Q: The target is general stress protein CsbD from Planctomycetia: MSAHSARLQHALKDLREKWDITKESWADQVARDFEKNHLEPIDHLVRSTIVGMDKLSEALGKIRRQCQEND

The starting minibinder is: MNYVRIPKKSVENSEEFKEQLKSLEKEKNFGVKIHEDGDWVIISFEGYDPKDPKMAEIIKTILKIFKLVAEALQ

Predicted structure:
Amino acid sequence: MSAHSARLQHALKDLREKWDITKESWADQVARDFEKNHLEPIDHLVRSTIVGMDKLSEALGKIRRQCQEND
Amino acid sequence: MNYVRIPKKSVENSEEFKEQLKSLEKEKNFGVKIHEDGDWVIISFEGYDPKDPKMAEIIKTILKIFKLVAEALQ
């Protein structure tokens, strides 16, 4: 997991923690709509981005190892 | 003023990201504005309803996430 992936995971965790606190005092339909319309899709966007970054990091690692072996 | 500046190409590279930017701008109560400046998209947060300072922190955190996503998509 890259340093950038870790930063993005931490920011998502931070968002979820702040939202959990907000929901302690705000639990009406507006709050439920906000979670459904914004937080859930943002969670998906972040997870998709992290998967893409991790796949690229893996591919670059394979290329680096191949270059070293061809010495 | 709280704002983030992200590359326009990062937005162009992901329809999912573009959709979330538009979704956030539609929420009139958040005080979020999005505009273009050359090769950049500027997302500004002008302040928020003083009744809910926790929501201001939520929006700031979402903007931080968008900046990180944009950096990954460059």
């Amino acid at each position: 997991m890259s340093a950038h992936s870790a930063r993005l995971q931490h920011a998502l965790k931070d968002l979820r923690e702040k939202w959990d606190i907000t929901k302690e005092s705000w639990a009406d339909q507006v709050a439920r709509d906000f979670e459904k319309n914004h937080l859930e899709p943002i969670d998906h966007l972040v997870r998709s981005t992290i998967v893409g970054m991790d796949k690229l990091s893996e591919a670059l690692g394979k290329i680096r190892r191949q270059c070293q072996e061809n010495d | 003023m709280n704002y983030v500046r992200i590359p326009k190409k990062s937005v162009e590279n992901s329809e999912e990201f573009k959709e979330q930017l538009k979704s956030l701008e539609k929420e009139k109560n958040f005080g979020v504005k999005i505009h273009e400046d050359g090769d950049w998209v500027i997302i500004s947060f002008e302040g928020y309803d003083p009744k809910d300072p926790k929501m201001a922190e939520i929006i700031k955190t979402i903007l931080k996430i968008f900046k990180l996503v944009a950096e990954a998509l460059q």

A: All structures and outcomes here are computed predictions, not experimental measurements.

Q: The first step changes the binder's Ser14 to Val. This loop serine grazes target Leu45. What is the predicted effect on binding?

A: Decline, and a large one. Valine makes no lasting contact, the binder shifts, and its Glu16 loses target His44 and Leu45. A branched, hydrophobic side chain may disturb this loop.

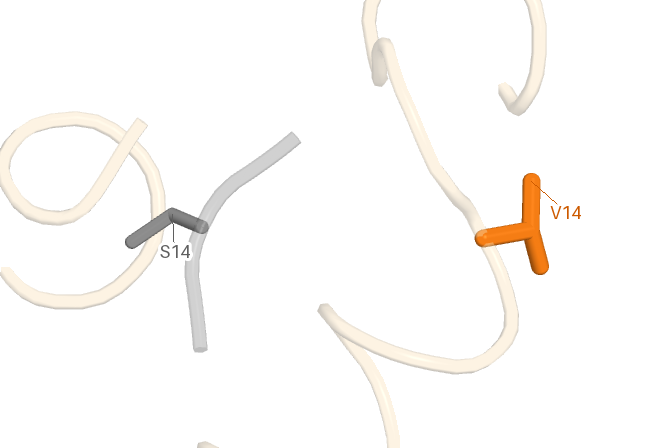
Ser14 to Val, with the old binder overlaid on the new pose, the old side chain gray and the new orange; target residues, blue elsewhere, are too distant to appear. Each close-up shows one of several predicted models, with close polar atoms joined by dashes; the text follows the consensus of the predictions, so the two can differ.

Q: In helix 3, Val69 rests against target Leu8 and Leu45. What consequence does Val69 to Ala have?

A: Predicted binding becomes weaker. Alanine only brushes target Leu8 and Thr49, probably leaving a hydrophobic space underfilled.

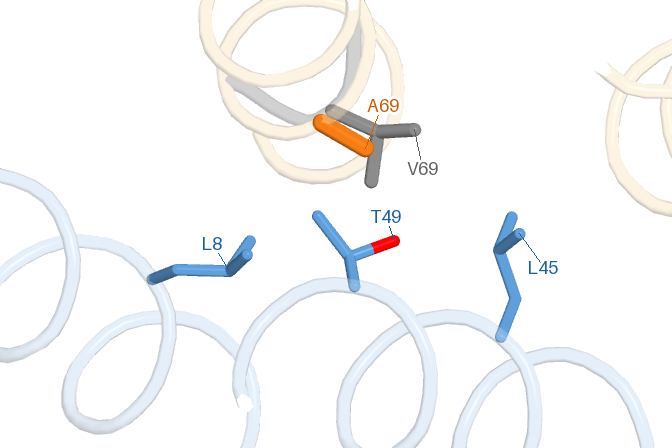
Val69 to Ala beside target Leu8, Leu45 and Thr49.

Q: Leu24 to Gln, Ile65 to Gly and Phe66 to Trp: good idea or bad? On the target, Leu24 skims His38, Ile65 meets Ala11 and Leu15, and Phe66 meets Ile42.

A: Bad idea; modelled binding drops. Gln24 hydrogen-bonds to target His38 and the Asn37 backbone, and Trp66 reaches Ile42 and Leu45, but Gly65 gives up Ala11 and Leu15. Glycine may cost both packing and helix stability, though the substitutions cannot be judged separately.

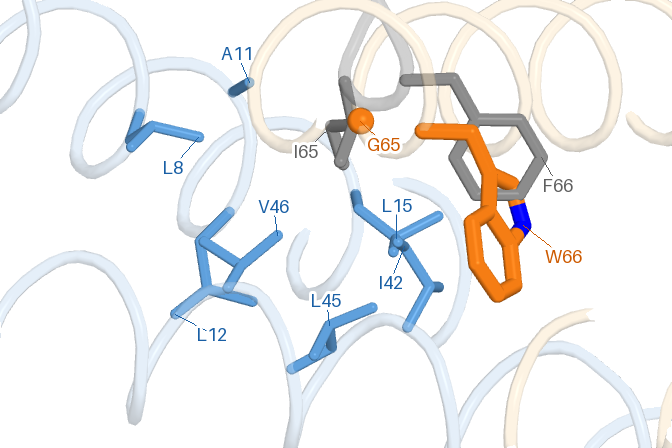
Ile65 to Gly and Phe66 to Trp near target Ala11, Leu15, Ile42 and Leu45.

Q: What do Ser23 to Leu, Ile65 to Phe and Leu68 to Tyr do to affinity? Ser23 hydrogen-bonds to target His38, Ile65 covers Ala11 and Leu15, and Leu68 contacts His4 and Leu8.

A: They lower it sharply in the prediction, and no reliable arrangement of the complex emerges. Losing the serine hydroxyl or crowding helix 3 with rings could be responsible.

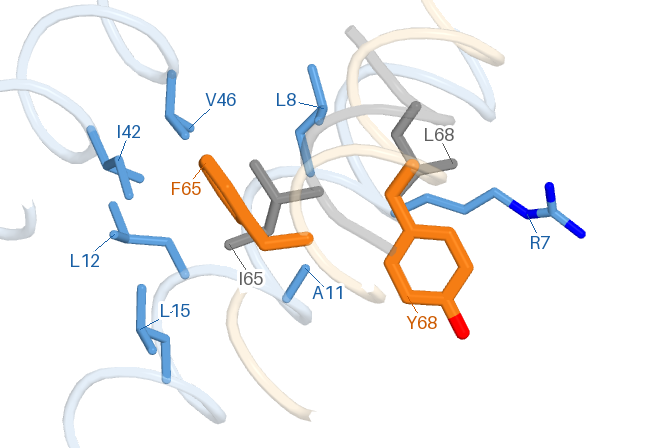
Ile65 to Phe and Leu68 to Tyr near target Leu8, Ala11 and Leu15.

Q: Loop residue Asn29 has no regular target partner. A verdict on Asn29 to Arg?

A: Unchanged, as predicted binding goes. Arginine reaches target Val30 while binder Lys54 leaves target Ile21. These peripheral contacts seem to matter little.

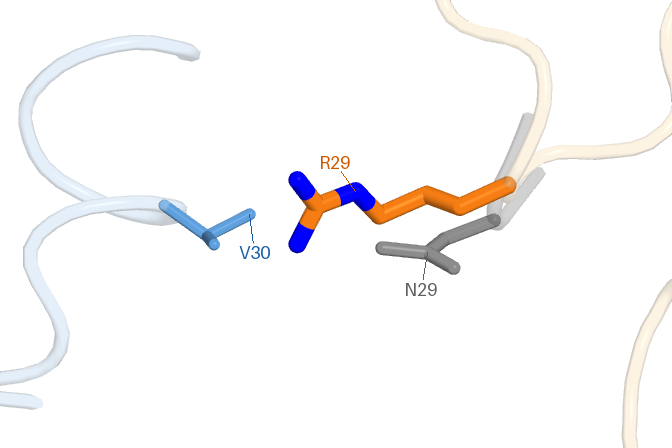
Asn29 to Arg beside target Val30.

Q: What follows from Ser14 to Ile, Ser23 to Leu and Ile58 to Tyr? Ser14 grazes target Leu45, Ser23 bonds to His38, and Ile58 nestles among Leu15, Lys18, Trp19 and Phe34.

A: Computed binding becomes much weaker, with no dependable placement of the binder. Tyrosine may overfill its pocket, but both serine substitutions echo earlier setbacks, so the cause stays open.

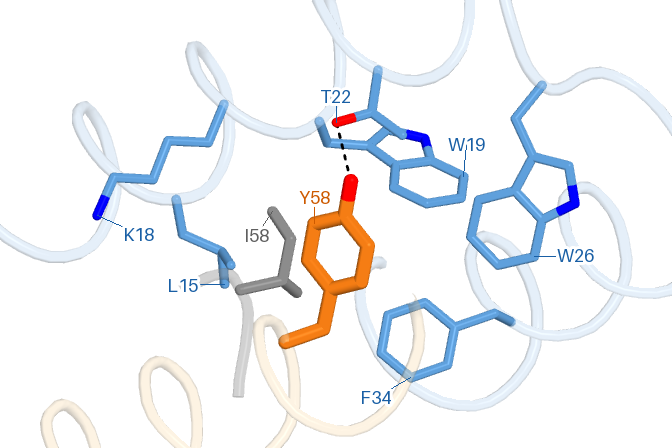
Ile58 to Tyr among target Leu15, Lys18, Trp19 and Phe34.

Q: Asp49 to Asn, Pro50 to Leu and Asp52 to His: good idea or bad? None of the original loop residues holds onto the target.

A: Good idea; predicted affinity rises, and this becomes the parent sequence. His52 lies against target Trp26 and hydrogen-bonds to it, while Asn49 and Leu50 make no stable contact. The new ring pairing is a plausible cause, but removing negative charge or reshaping the loop could also contribute.

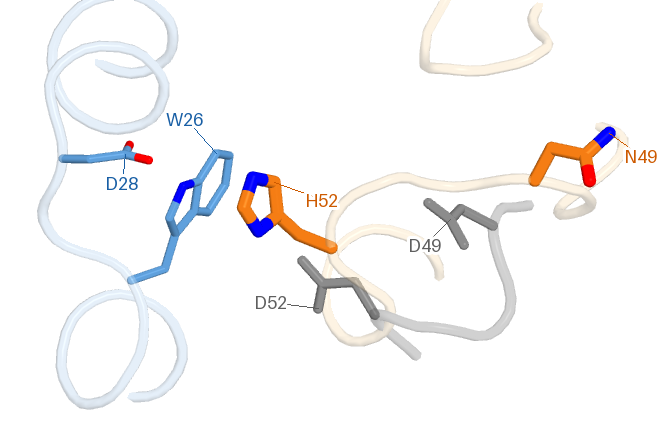
Asp52 to His and Asp49 to Asn near target Trp26 and Asp28.

Q: What do Phe17 to Trp, His52 to Ser and Leu68 to Glu do to affinity? Phe17 touches target Leu45, His52 holds Trp26, and Leu68 contacts His4 and Leu8.

A: They lower the expected affinity greatly. Trp17 keeps target Leu45 and Glu68 forms a salt bridge with Arg7, but Ser52 lets go of Trp26. That loss, a charge beside hydrophobic Leu8, or tryptophan's bulk might outweigh the bridge.

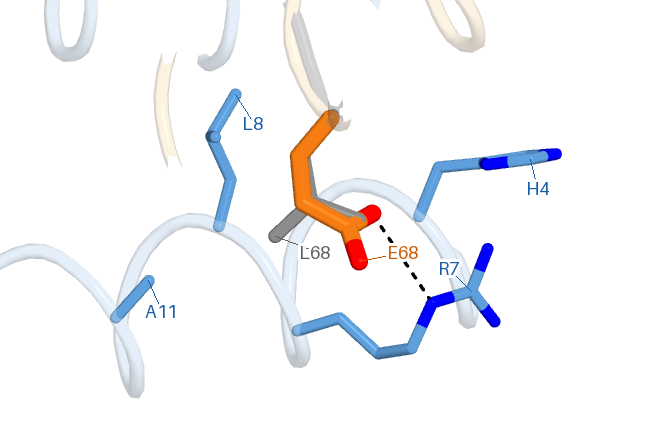
Leu68 to Glu near target His4, Arg7 and Leu8.

Q: Ser14 still only skims target Leu45. A verdict on Ser14 to Met?

A: Decline, a steep predicted one. Methionine finds no lasting partner, and binder Glu16 again loses target His44 and Leu45. Since methionine lacks valine's branching, hydrophobicity or size looks the likelier problem.

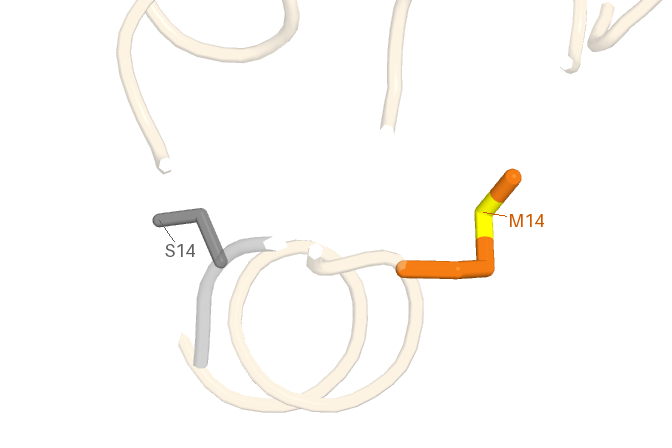
Ser14 to Met, with the old binder overlaid on the new pose and no target residue near enough to show.

Q: Glu71, near the end of helix 3, leans on target His4. What consequence does Glu71 to Trp have?

A: None to speak of; modelled binding is unchanged. Trp71 does not engage the target, and binder Leu68 also loses target His4, suggesting that this edge is dispensable.

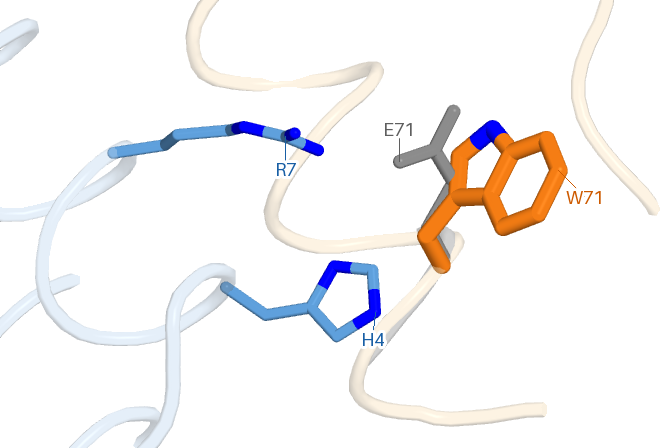
Glu71 to Trp near target His4 and Arg7.

Q: Phe66 to His, where the ring sits against target Ile42: good idea or bad?

A: Bad idea; computed binding drops. Histidine still meets target Ile42, but a smaller, polar ring probably suits that hydrocarbon surface less. Binder Ser23 also loses its hydrogen bond to target His38.

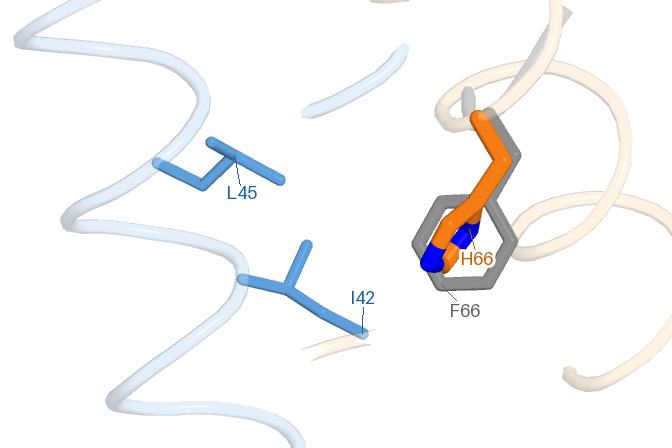
Phe66 to His beside target Ile42 and Leu45.

Q: The binder's loop residue Phe30 touches target Phe34. What does Phe30 to Val do to affinity?

A: It raises the predicted affinity, giving a new parent sequence. Valine keeps the Phe34 contact, binder Leu24 and Glu27 make new contacts with target His38, and Lys51 reaches target Trp26. The smaller side chain may let its neighbors settle closer.

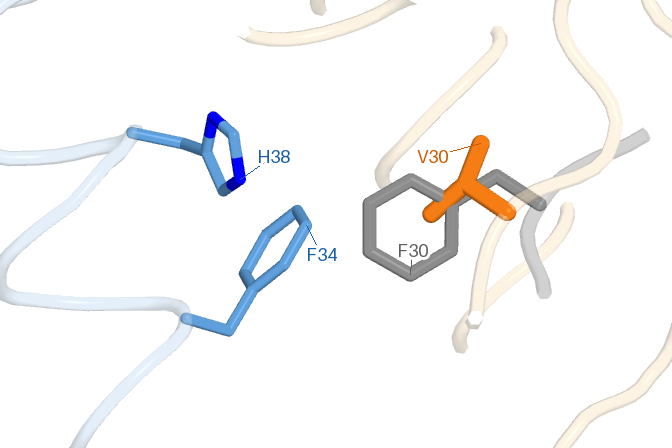
Phe30 to Val beside target Phe34 and His38.

Q: A verdict on Ser14 to Asn, Glu27 to Asp and Lys51 to Pro? Ser14 now has no steady partner, Glu27 contacts target Phe34 and His38, and Lys51 touches Trp26.

A: Neutral, by prediction, so the parent sequence stays. Asp27 retains a hydrogen bond to target His38, Pro51 meets Trp26 and Val30, and Asn14 brushes Leu45. In this combination, position 14 apparently accepts another small polar residue.

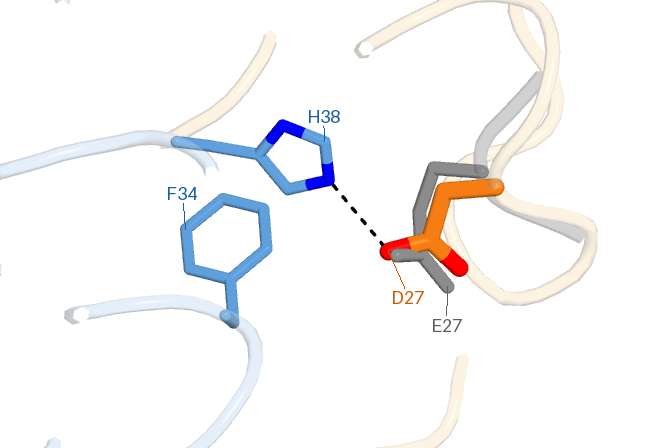
Glu27 to Asp beside target Phe34 and His38.

Q: Lys54, early in helix 3, lies on target Ile21. What consequence does Lys54 to Gly have?

A: Essentially none for expected binding. Glycine merely grazes target Thr22, so the lysine's contact probably contributes little.

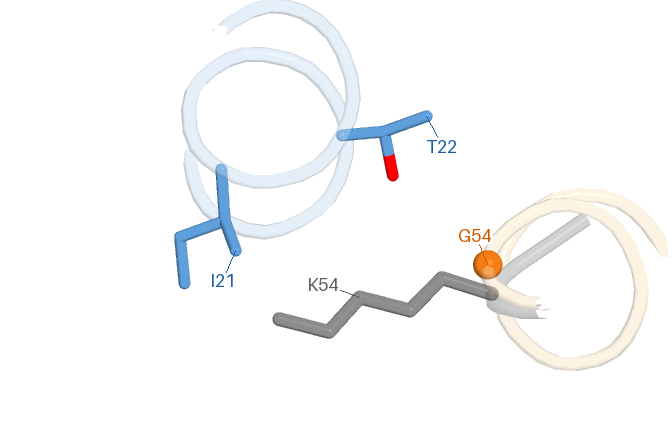
Lys54 to Gly near target Ile21 and Thr22.

Q: Phe66 to Tyr, again at the contact with target Ile42: good idea or bad?

A: Bad idea; predicted binding falls. Tyrosine touches target Ile42 and Leu45, but binder Ser23 and Glu27 lose their hydrogen bonds to target His38. Like histidine and tryptophan, it brings a polar group to a spot that seems to prefer a plain hydrocarbon ring.

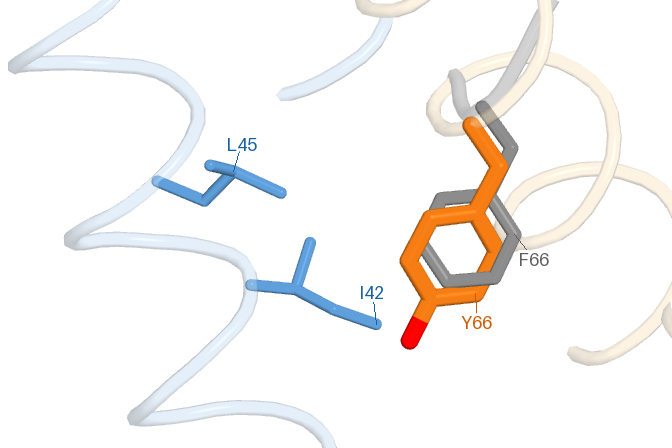
Phe66 to Tyr beside target Ile42 and Leu45.

Q: What do Ser14 to Asn, Asn29 to Arg and Met55 to Ala do to affinity? Ser14 has no firm contact, Asn29 skims target Val30, and Met55 in helix 3 spans Trp26 and Phe34.

A: They lower it in the model. Asn14 brushes target Leu45 and Arg29 rests on Val30, but Ala55 reaches neither aromatic ring. The other substitutions appeared in neutral steps, making the lost methionine the likeliest cause.

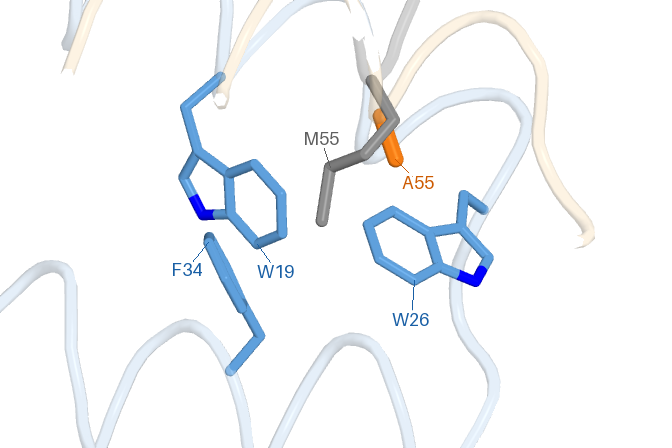
Met55 to Ala near target Trp19, Trp26 and Phe34.

Q: A verdict on Asn29 to Asp, at that light contact with target Val30?

A: Unchanged, in predicted binding. Aspartate has no lasting target contact. With either charge tolerated, this position is probably exposed to solvent.

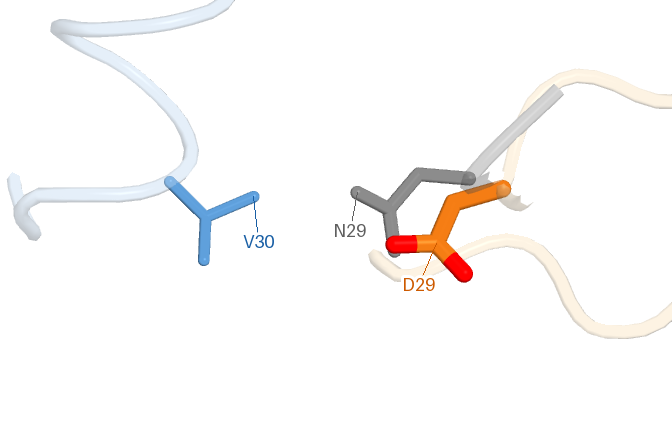
Asn29 to Asp near target Val30.

Q: Glu16 in helix 2 lies against target Leu45 and hydrogen-bonds to its backbone and to His44. What consequence does Glu16 to Arg have?

A: None of note; computed binding holds. Arginine hydrogen-bonds to target His44 and Ser48 and still covers Leu45. Length and hydrogen bonding seem to count more than charge.

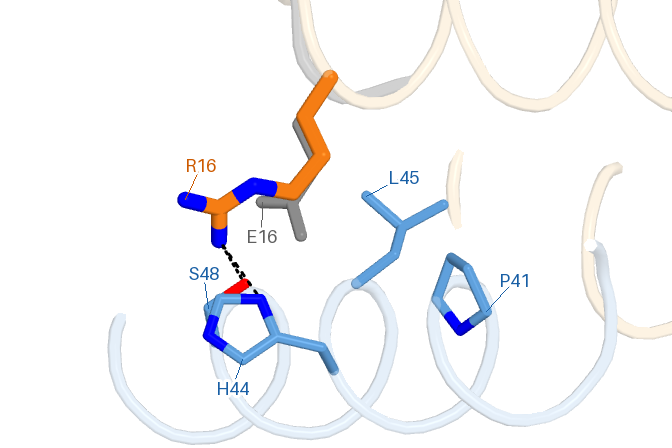
Glu16 to Arg near target His44, Leu45 and Ser48.

Q: Glu19 to Lys, Asn29 to Arg and Val30 to Phe: good idea or bad? Glu19 has no regular partner, Asn29 grazes target Val30, and the binder's own Val30 touches target Phe34.

A: Bad idea; modelled binding drops. Lys19 stays unengaged, Arg29 skims target Val30, and Phe30 still meets Phe34. The contacts with target His38 and Trp26 that arrived with valine disappear, pointing to the returning phenylalanine, although Lys19 is never tested alone.

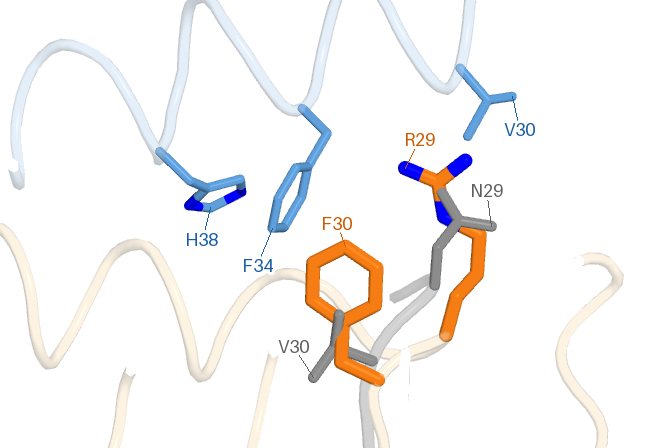
Val30 to Phe and Asn29 to Arg near target Val30, Phe34 and His38.

Q: Which design is best overall?

A: The one carrying Phe30 to Val, Asp49 to Asn, Pro50 to Leu and Asp52 to His. It is predicted to bind better than the start, with a confidently modelled interface: MNYVRIPKKSVENSEEFKEQLKSLEKEKNVGVKIHEDGDWVIISFEGYNLKHPKMAEIIKTILKIFKLVAEALQ

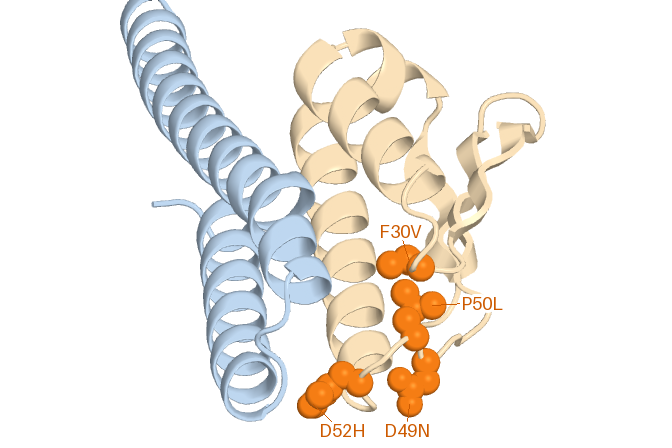
The final complex, with the target pale blue, the binder pale orange and side chains that differ from the start as orange spheres.

Q: What does this target want from a binder?

A: The predictions favor a well-fitted hydrophobic face on helix 3: Met55 against target Trp26 and Phe34, Ile58, Ile62 and Ile65 along target Leu15, Phe66 on target Ile42, and Val69 between target Leu8 and Leu45. Evidence is clearest at 66 and 69, which are substituted singly.

Around that core, they favor valine over phenylalanine at binder position 30, and a loop presenting His52 to target Trp26. The best design also keeps hydrogen bonds from Ser23 and Glu27 to target His38, and a long polar side chain at 16 beside target His44. Binder positions 29, 54 and 71 look forgiving.

They disfavor hydrophobic residues at binder position 14, polar rings at 66, and alanine at 69 and probably 55. Bulky rings at 58, 65 or 68, glycine at 65, glutamate at 68 and leucine at 23 are suspect, though seen only in combinations.